The target is a CAT RNA binding domain-containing protein from Corynebacterium, and the sequence used here may represent a single domain of it.

Target sequence: MKIVRVLNNNVVLATRDDGGEVVLTGWGLGFGKKAGQPVDKSKVKQVFVPEHGRNVDNMGSLLASLDLDYVDLATNLVDGVAGALIPHPESATVIALADHIQMSIKGRA

The site spans strand residues, including Arg16 and Gln46 to Phe48, and helical residues, including Thr75, Val78, Asp79, Ser91 and Val94. Loops contribute Met1, Val44, Val49, Ala82 and His88 to Glu90, among others. The binder is a nanobody (VHH) of 124 residues, numbered sequentially along the chain rather than by an antibody scheme.

Starting binder: QVQLVESGGSLVQPGGSLRLSCAASGRTSSIIIMGWFRQAPGKEREFVAAINVVLDKPNYADSAKGRFTLSRDNTKNTVYLQMNSLKPDDTAVYYCAAMRNSFRGYYAGLFDYWGQGTQVTVSS

Co-folded model of the target and the binder:
């Protein structure tokens, strides 16, 4: 799995071995890395696949704008309710929730 | 669209072994996690084992640890469940399942795609 673009220290775009594009998050995942280098899989915390017809670069930019602590919190919250209340949760739900949490805590820019 | 096809379910004696296969086809690049659930008659569907196919990270239910092993064919979008030391309590329909998201829970509601199931019977 190879890096396509480093978005920040914690978020990269990568190509799977089967050619699919993914957004990867993880603490220090992008630090000191460049396009074409292999991904350090041991640092990957979460894998995001865009919905069909959506731009992987846009999803990556949204994730790069978020603190990974809020992404992690949103993931855990959706995970906790999806087992009981919400079938088939989407990546967009996690990202939207993380953005709302971040905006509520940090206020407006 | 993803299709999952299980194979390898059979009748075996206690202490025997089986290898289940699940082949994925269609938009397989959307799959992050593939795994196995099972359902015995009158019981709820329960998690057995799953692998993150992007990171090659397996996870096992407590009932499967030490007896069952996940593996995959890197070139065929196929996962295998090697089941050893089979017991009558392992009798169930085994379902392959796949998830487009990398959630941490292994609840059936998180899985987007399901196979038709393959029967495993361990005779007493």
């Amino acid at each position: 799995m190879k890096i396509v673009r480093v978005l920040n220290n914690n978020v990269v775009l990568a190509t799977r071995d089967d050619g699919g594009e993914v957004v990867l998050t993880g603490w220090g995942l992008g630090f000191g890395k460049k396009a074409g280098q292999p991904v350090d899989k041991s640092k990957v915390k979460q894998v995001f696949v865009p919905e069909h017809g959506r731009n992987v670069d846009n999803m990556g930019s949204l994730l790069a704008s978020l603190d990974l602590d809020y992404v992690d919190l949103a993931t855990n919250l959706v995970d906790g309710v999806a087992g009981a209340l919400i079938p088939h949760p989407e990546s967009a739900t996690v990202i939207a929730l993380a953005d709302h949490i971040q905006m509520s805590i940090k206020g407006r820019a | 669209q993803v299709q999952l096809v299980e194979s390898g379910g059979s009748l075996v004696q206690p202490g025997g072994s089986l290898r289940l296969s699940c082949a994925a086809s269609g938009r397989t690049s959307s799959i992050i996690i593939m795994g196995w659930f099972r359902q015995a008659p009158g019981k709820e569907r329960e998690f057995v084992a799953a692998i993150n196919v992007v990171l090659d990270k397996p996870n096992y239910a407590d009932s499967a640890k030490g007896r069952f092993t996940l593996s995959r064919d890197n070139t065929k979008n196929t996962v295998y469940l090697q089941m050893n030391s089979l017991k009558p309590d392992d009798t169930a329909v085994y379902y392959c399942a796949a998830m487009r998201n990398s959630f941490r829970g292994y609840y059936a509601g998180l899985f987007d795609y399901w196979g038709q199931g393959t029967q495993v019977t361990v005779s007493s």

Its CDR1 and CDR2 loops meet the region around Arg16 and Val47, while CDR3 reaches across to Asp79 and Pro89. All structures and effects described here come from computation, not experiment. Each mutant is made from, and compared with, the baseline, the best design up to that point.

## Mutant 1: Phe103Tyr and Tyr107Met

The Phe103Tyr, Tyr107Met form of the binder is predicted to grip the target less tightly. In CDR3, Phe103 rests against target Thr75, Val78, Asp79, Pro89 and Val94, and tyrosine keeps these neighbours. Residue 107 only grazes Asp79 in either form, but binder Arg104 loses its backbone hydrogen bond to that aspartate. The added hydroxyl may suit a largely nonpolar patch poorly, although either substitution could be responsible. Neither is kept.

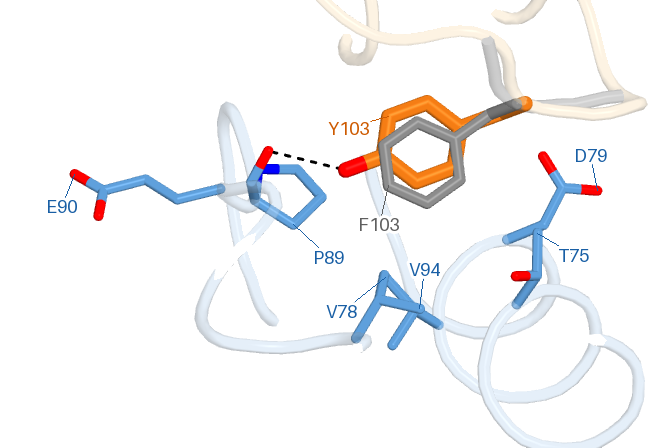
Phe103Tyr among target Thr75, Val78, Asp79, Pro89 and Val94, with the old side chain gray, the new one orange and target residues blue. Here and below, any dashes link polar atoms that lie close in one sampled model; the description keeps to bonds found in a majority of the models.

## Mutant 2: Ser102Leu

The computed outcome of Ser102Leu for engagement of the target is a large loss. Ser102, in CDR3, hydrogen bonds to the backbone of target Val47, whereas with leucine the complex cannot be modelled reliably. Leucine lacks the hydroxyl and is much bulkier, so the position may offer too little room beside the target strand. Serine stays.

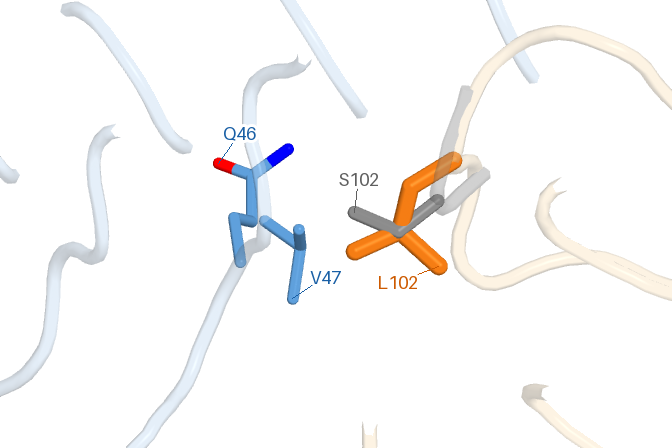
Ser102Leu beside target Gln46 and Val47.

## Mutant 3: Phe103Pro

If the binder is given Phe103Pro, it is expected to bind much less strongly. No dependable binding arrangement emerges. Proline removes the aromatic ring that covers target Val78, Pro89 and Val94, and it also restricts the backbone, which could distort CDR3. The baseline is unchanged.

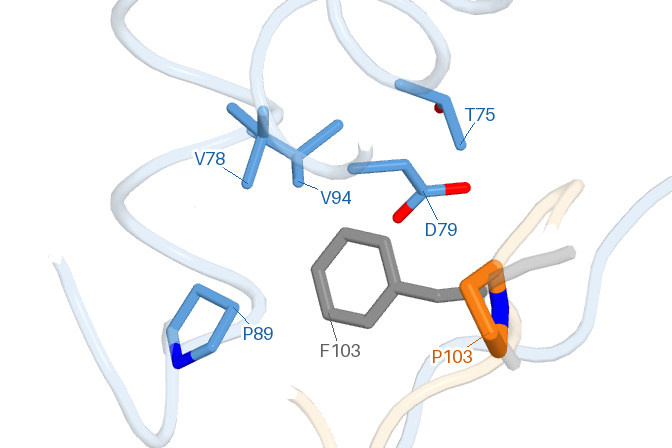
Phe103Pro with target Thr75, Val78, Asp79, Pro89 and Val94.

## Mutant 4: Asn101Phe

The Asn101Phe variant is predicted to bind better. Asn101, in CDR3, hydrogen bonds to target Ser91 and to the backbone of Pro89 and Ser91. Phenylalanine instead lies against Gln46, Phe48, Thr75, Glu90, Ser91 and Val94, bridging strand and helices. Binder Arg100 also gains a salt bridge to Glu90 and a hydrogen bond to the His88 backbone.

In exchange, the binder gives up hydrogen bonds from Ile31 to Arg16 and from Ser102 to Val47, along with the contact of Leu55 with Lys41. Burying a broad nonpolar surface apparently outweighs these losses. This mutant becomes the baseline.

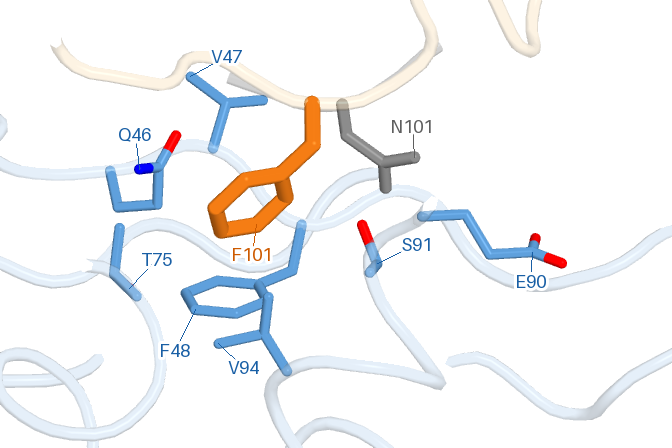
Asn101Phe among target Gln46, Phe48, Thr75, Glu90, Ser91 and Val94.

## Mutant 5: Leu55Val

The Leu55Val form grips the target far less tightly in the model. Leu55, in CDR2, sits against target Val44 and Val47, while the shorter valine touches Lys41 and Val44 and misses Val47. In CDR3, Arg100 loses its hydrogen bond to His88 and its packing on Glu90, and Phe101 leaves Gln46. Leucine's reach may help to seat the whole binder, and it is retained.

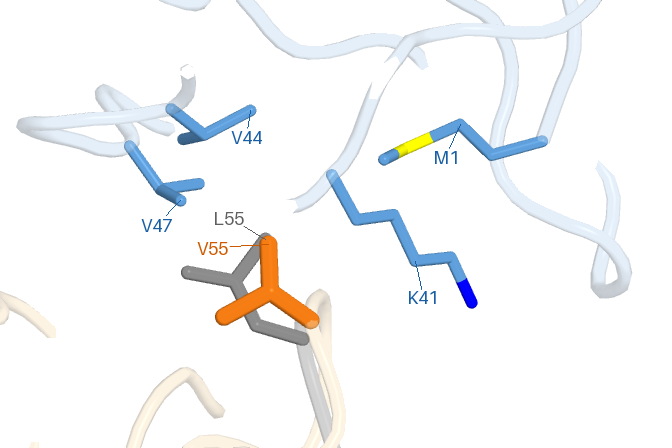
Leu55Val near target Met1, Lys41, Val44 and Val47.

## Mutant 6: Val53Arg

For Val53Arg, the predicted result is a loss of engagement. Val53, in CDR2, only brushes target Arg16, and arginine finds no consistent partner. A positive charge near Arg16 could be unfavorable, or valine may support the shape of the loop; the contacts do not settle the matter. The substitution is dropped.

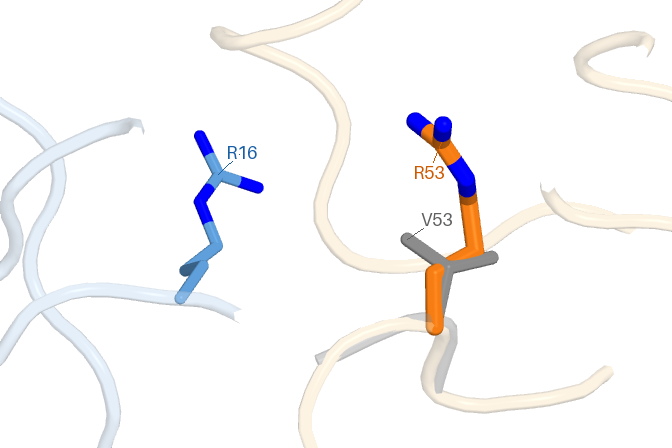
Val53Arg near target Arg16.

## Mutant 7: Phe103Ser

With Phe103Ser, the binder is expected to bind less strongly. Serine hydrogen bonds to target Asp79 but abandons the packing against Thr75, Val78, Pro89 and Val94. Binder Phe101 gains Val78 at the expense of Gln46, Phe48 and Ser91, and Arg104 picks up a salt bridge to Asp72. The new polar links seem not to repay the lost nonpolar contact, and Phe103 remains.

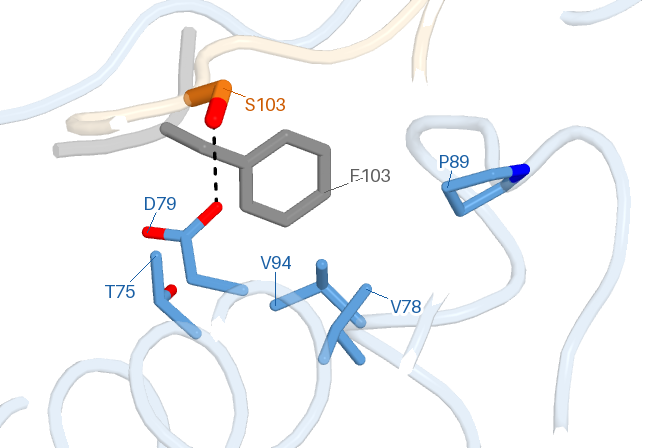
Phe103Ser with target Thr75, Val78, Asp79, Pro89 and Val94.

## Mutant 8: Val54Met and Phe101Tyr

The Val54Met, Phe101Tyr variant is predicted to bind far worse. In the baseline, Val54 of CDR2 contacts target Met1 and Val47, and Phe101 lies between Phe48 and Val94. The mutant cannot be placed on the target with confidence. Both substitutions enlarge side chains already in contact, so crowding is plausible, but their effects cannot be separated. Both are discarded.

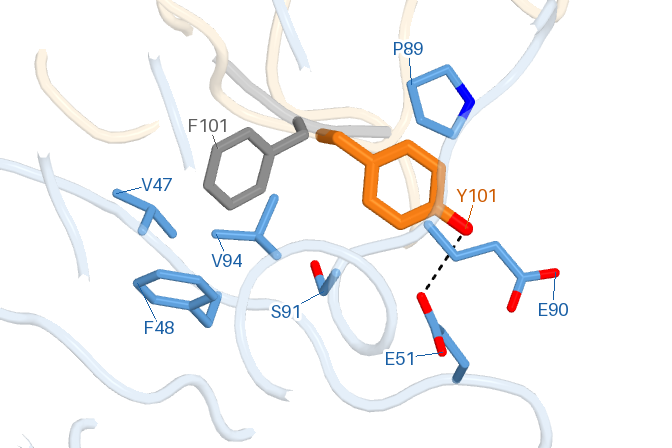
Phe101Tyr near target Val47, Phe48, Pro89, Glu90, Ser91 and Val94.

## Mutant 9: Tyr107Arg and Asp112Thr

The Tyr107Arg, Asp112Thr form is computed to grip the target more tightly. Where Tyr107 merely skims target Asp79, arginine makes a salt bridge with it and a hydrogen bond to its backbone. Further along CDR3, threonine keeps the packing of Asp112 on target His88 but not its hydrogen bond. Binder Leu110 gains contact with Asp79, while Arg100 loses its bond to the His88 backbone.

Together the substitutions make CDR3 more positive, which may suit a surface bearing Asp79 and Glu90. Neither is tested alone, so the credit belongs to the pair, and both enter the baseline.

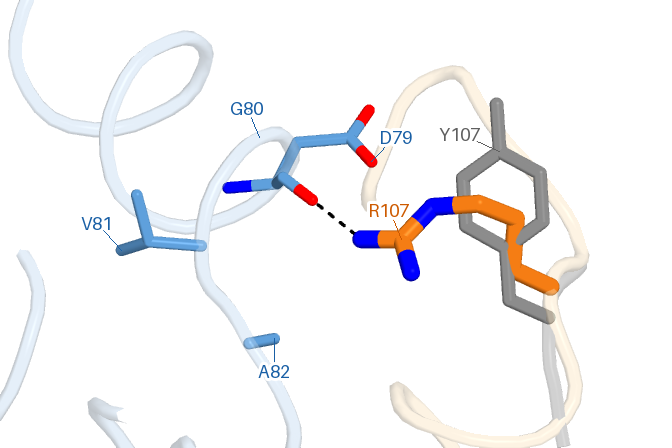
Tyr107Arg beside target Asp79, Gly80, Val81 and Ala82.

## Mutant 10: Leu110Ser

The modelled effect of Leu110Ser on engagement is essentially no change. Leu110, in CDR3, leans on target Asp79 and Ala82, whereas serine makes only glancing contact with these and Pro89. The salt bridge from binder Arg107 to Asp79 also disappears, which cautions against treating that bridge as essential. With no gain, the baseline keeps leucine.

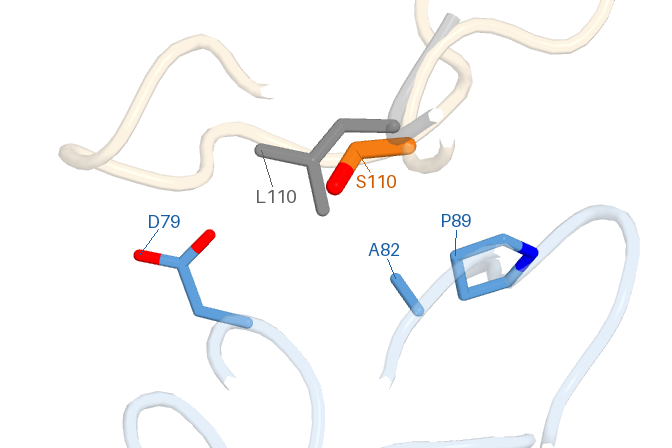
Leu110Ser near target Asp79, Ala82 and Pro89.

## Mutant 11: Phe101Tyr and Gly105Lys

If the binder carries Phe101Tyr and Gly105Lys, it is expected to bind much less strongly. Tyr101 retains most of the phenylalanine's packing and hydrogen bonds to target Gln46 and Thr75. Lys105, also in CDR3, keeps the backbone hydrogen bond to Asp79 and lies against that residue. Binder Val54 gains contact with Arg16, and Arg104 a salt bridge to Asp72.

These apparent gains do not explain the outcome. Burying the tyrosine hydroxyl may be costly, since both mutants containing it fare badly, but each has a second substitution. The baseline stands.

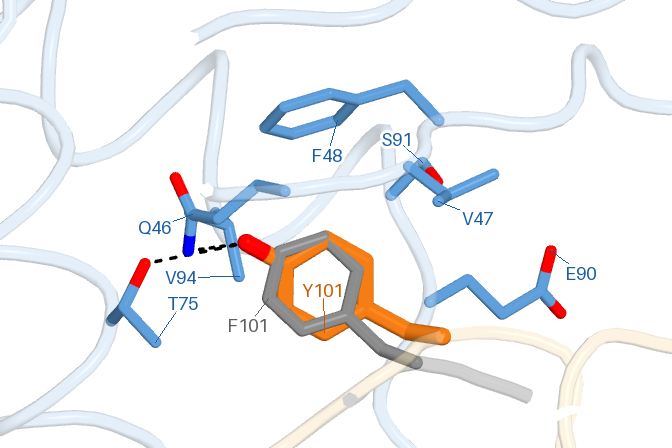
Phe101Tyr among target Gln46, Phe48, Thr75, Glu90, Ser91 and Val94.

## Mutant 12: Leu55Ser

The Leu55Ser variant binds far worse, by prediction. Serine lets go of target Val44 and Val47 and makes no lasting contact in their place. Binder Phe101 also loses Thr75, and Thr112 loses His88. As with valine, shortening this CDR2 side chain disturbs contacts in CDR3, which supports an anchoring role for leucine. Leu55 stays.

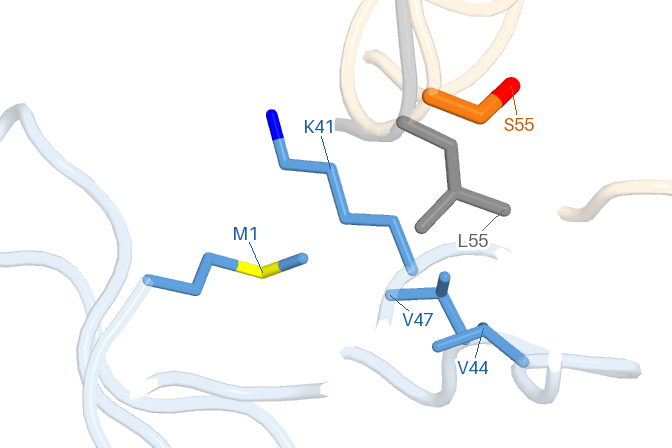
Leu55Ser near target Met1, Lys41, Val44 and Val47.

## Mutant 13: Val53Tyr

The Val53Tyr form is predicted to hold the target much less tightly. Tyrosine, like valine, hardly reaches target Arg16, yet binder Phe101 loses contact with Thr75 and Leu110 with Asp79. Since neutral tyrosine and charged arginine both do poorly, bulk or loop shape is a likelier common cause than charge. Valine is kept.

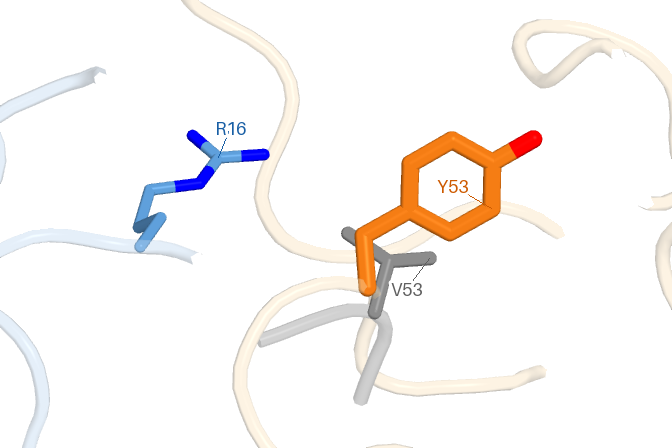
Val53Tyr near target Arg16.

## Mutant 14: Phe101Asn

The computed outcome of Phe101Asn, which restores the starting residue, is a loss of engagement. Asparagine recovers its hydrogen bonds to target Pro89 and Ser91 and touches Glu90, but leaves Gln46, Phe48, Thr75 and Val94. Binder Ile31 and Val54 regain Arg16, and Leu55 regains Lys41, while Ser102 loses its backbone bond to Gln46 and Thr112 its contact with His88. Phenylalanine is thus preferred in a second background, and it remains.

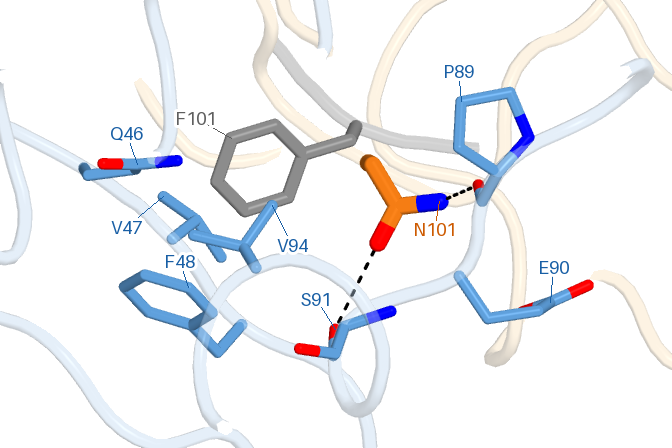
Phe101Asn among target Gln46, Phe48, Pro89, Glu90, Ser91 and Val94.

## Mutant 15: Ile32Met and Arg107Trp

Given Ile32Met and Arg107Trp, the binder is expected to bind far less strongly. No trustworthy model of the complex results. The first substitution alters a CDR1 side chain that rests on target Val47 and Val49, and the second replaces the charged partner of Asp79 with a large neutral ring. Either could be the cause, and neither is carried forward.

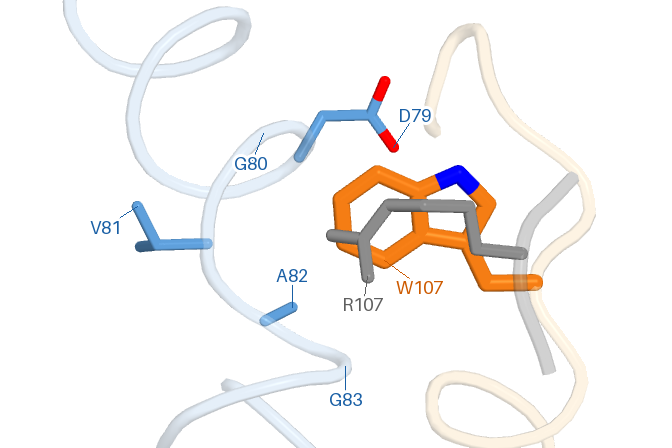
Arg107Trp beside target Asp79, Gly80, Val81, Ala82 and Gly83.

## Mutant 16: Gly105Ser

The Gly105Ser variant is predicted to bind better. Serine preserves the backbone hydrogen bond from position 105 to target Asp79 and adds another through its side chain, with no other contact changing. A small hydroxyl probably suits the position because it can reach the aspartate without displacing neighbours. This mutant becomes the baseline.

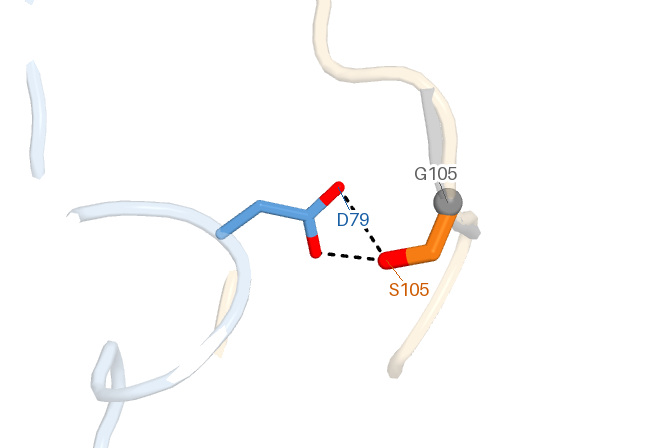
Gly105Ser beside target Asp79.

## Mutant 17: Ser102Thr

The Ser102Thr form grips the target much less tightly in the model. The backbone of Ser102 hydrogen bonds to target Gln46, whereas threonine only grazes Gln46 and Thr75. Threonine keeps a hydroxyl and adds just a methyl group, so this result and that of leucine both suggest a tight limit on size. Serine is retained.

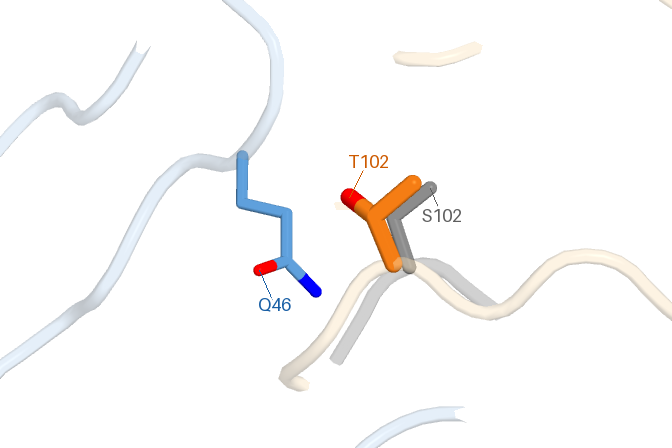
Ser102Thr beside target Gln46.

## What the target asks of a binder

The best design is mutant 16, which carries Asn101Phe, Gly105Ser, Tyr107Arg and Asp112Thr. It is predicted to bind far better than the starting nanobody, and its interface is modelled with confidence.

Final binder: QVQLVESGGSLVQPGGSLRLSCAASGRTSSIIIMGWFRQAPGKEREFVAAINVVLDKPNYADSAKGRFTLSRDNTKNTVYLQMNSLKPDDTAVYYCAAMRFSFRSYRAGLFTYWGQGTQVTVSS

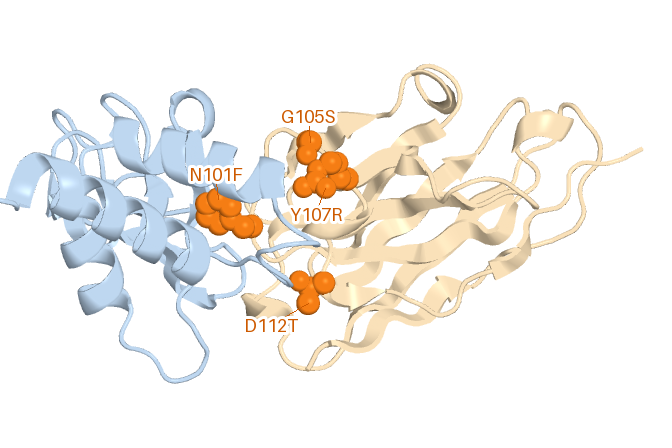
The final complex, with the target pale blue, the binder pale orange and the side chains that differ from the start as orange spheres.

The predictions favor an interface built on phenylalanines at binder positions 101 and 103, the first spanning target Phe48 to Val94 and the second covering Val78 and Pro89. Between them, position 102 is best left as a small serine. In CDR2, they favor leucine at 55, long enough to reach both Val44 and Val47, and a compact valine at 53.

Around this core, the models prefer polar partners for the target's acidic residues. Asp79 is met by Ser105, the backbone of Arg104 and Arg107, the last supported only in combination with Thr112, while Arg100 pairs with Glu90. Position 110 tolerates either leucine or serine.

The predictions disfavor enlarging residues 53 or 102, shortening residue 55, and placing proline at 103. Tyrosine at 101 or 103 is suspect, though never tested alone. Above all, they argue against trading either phenylalanine for a small polar residue, even one that makes new hydrogen bonds.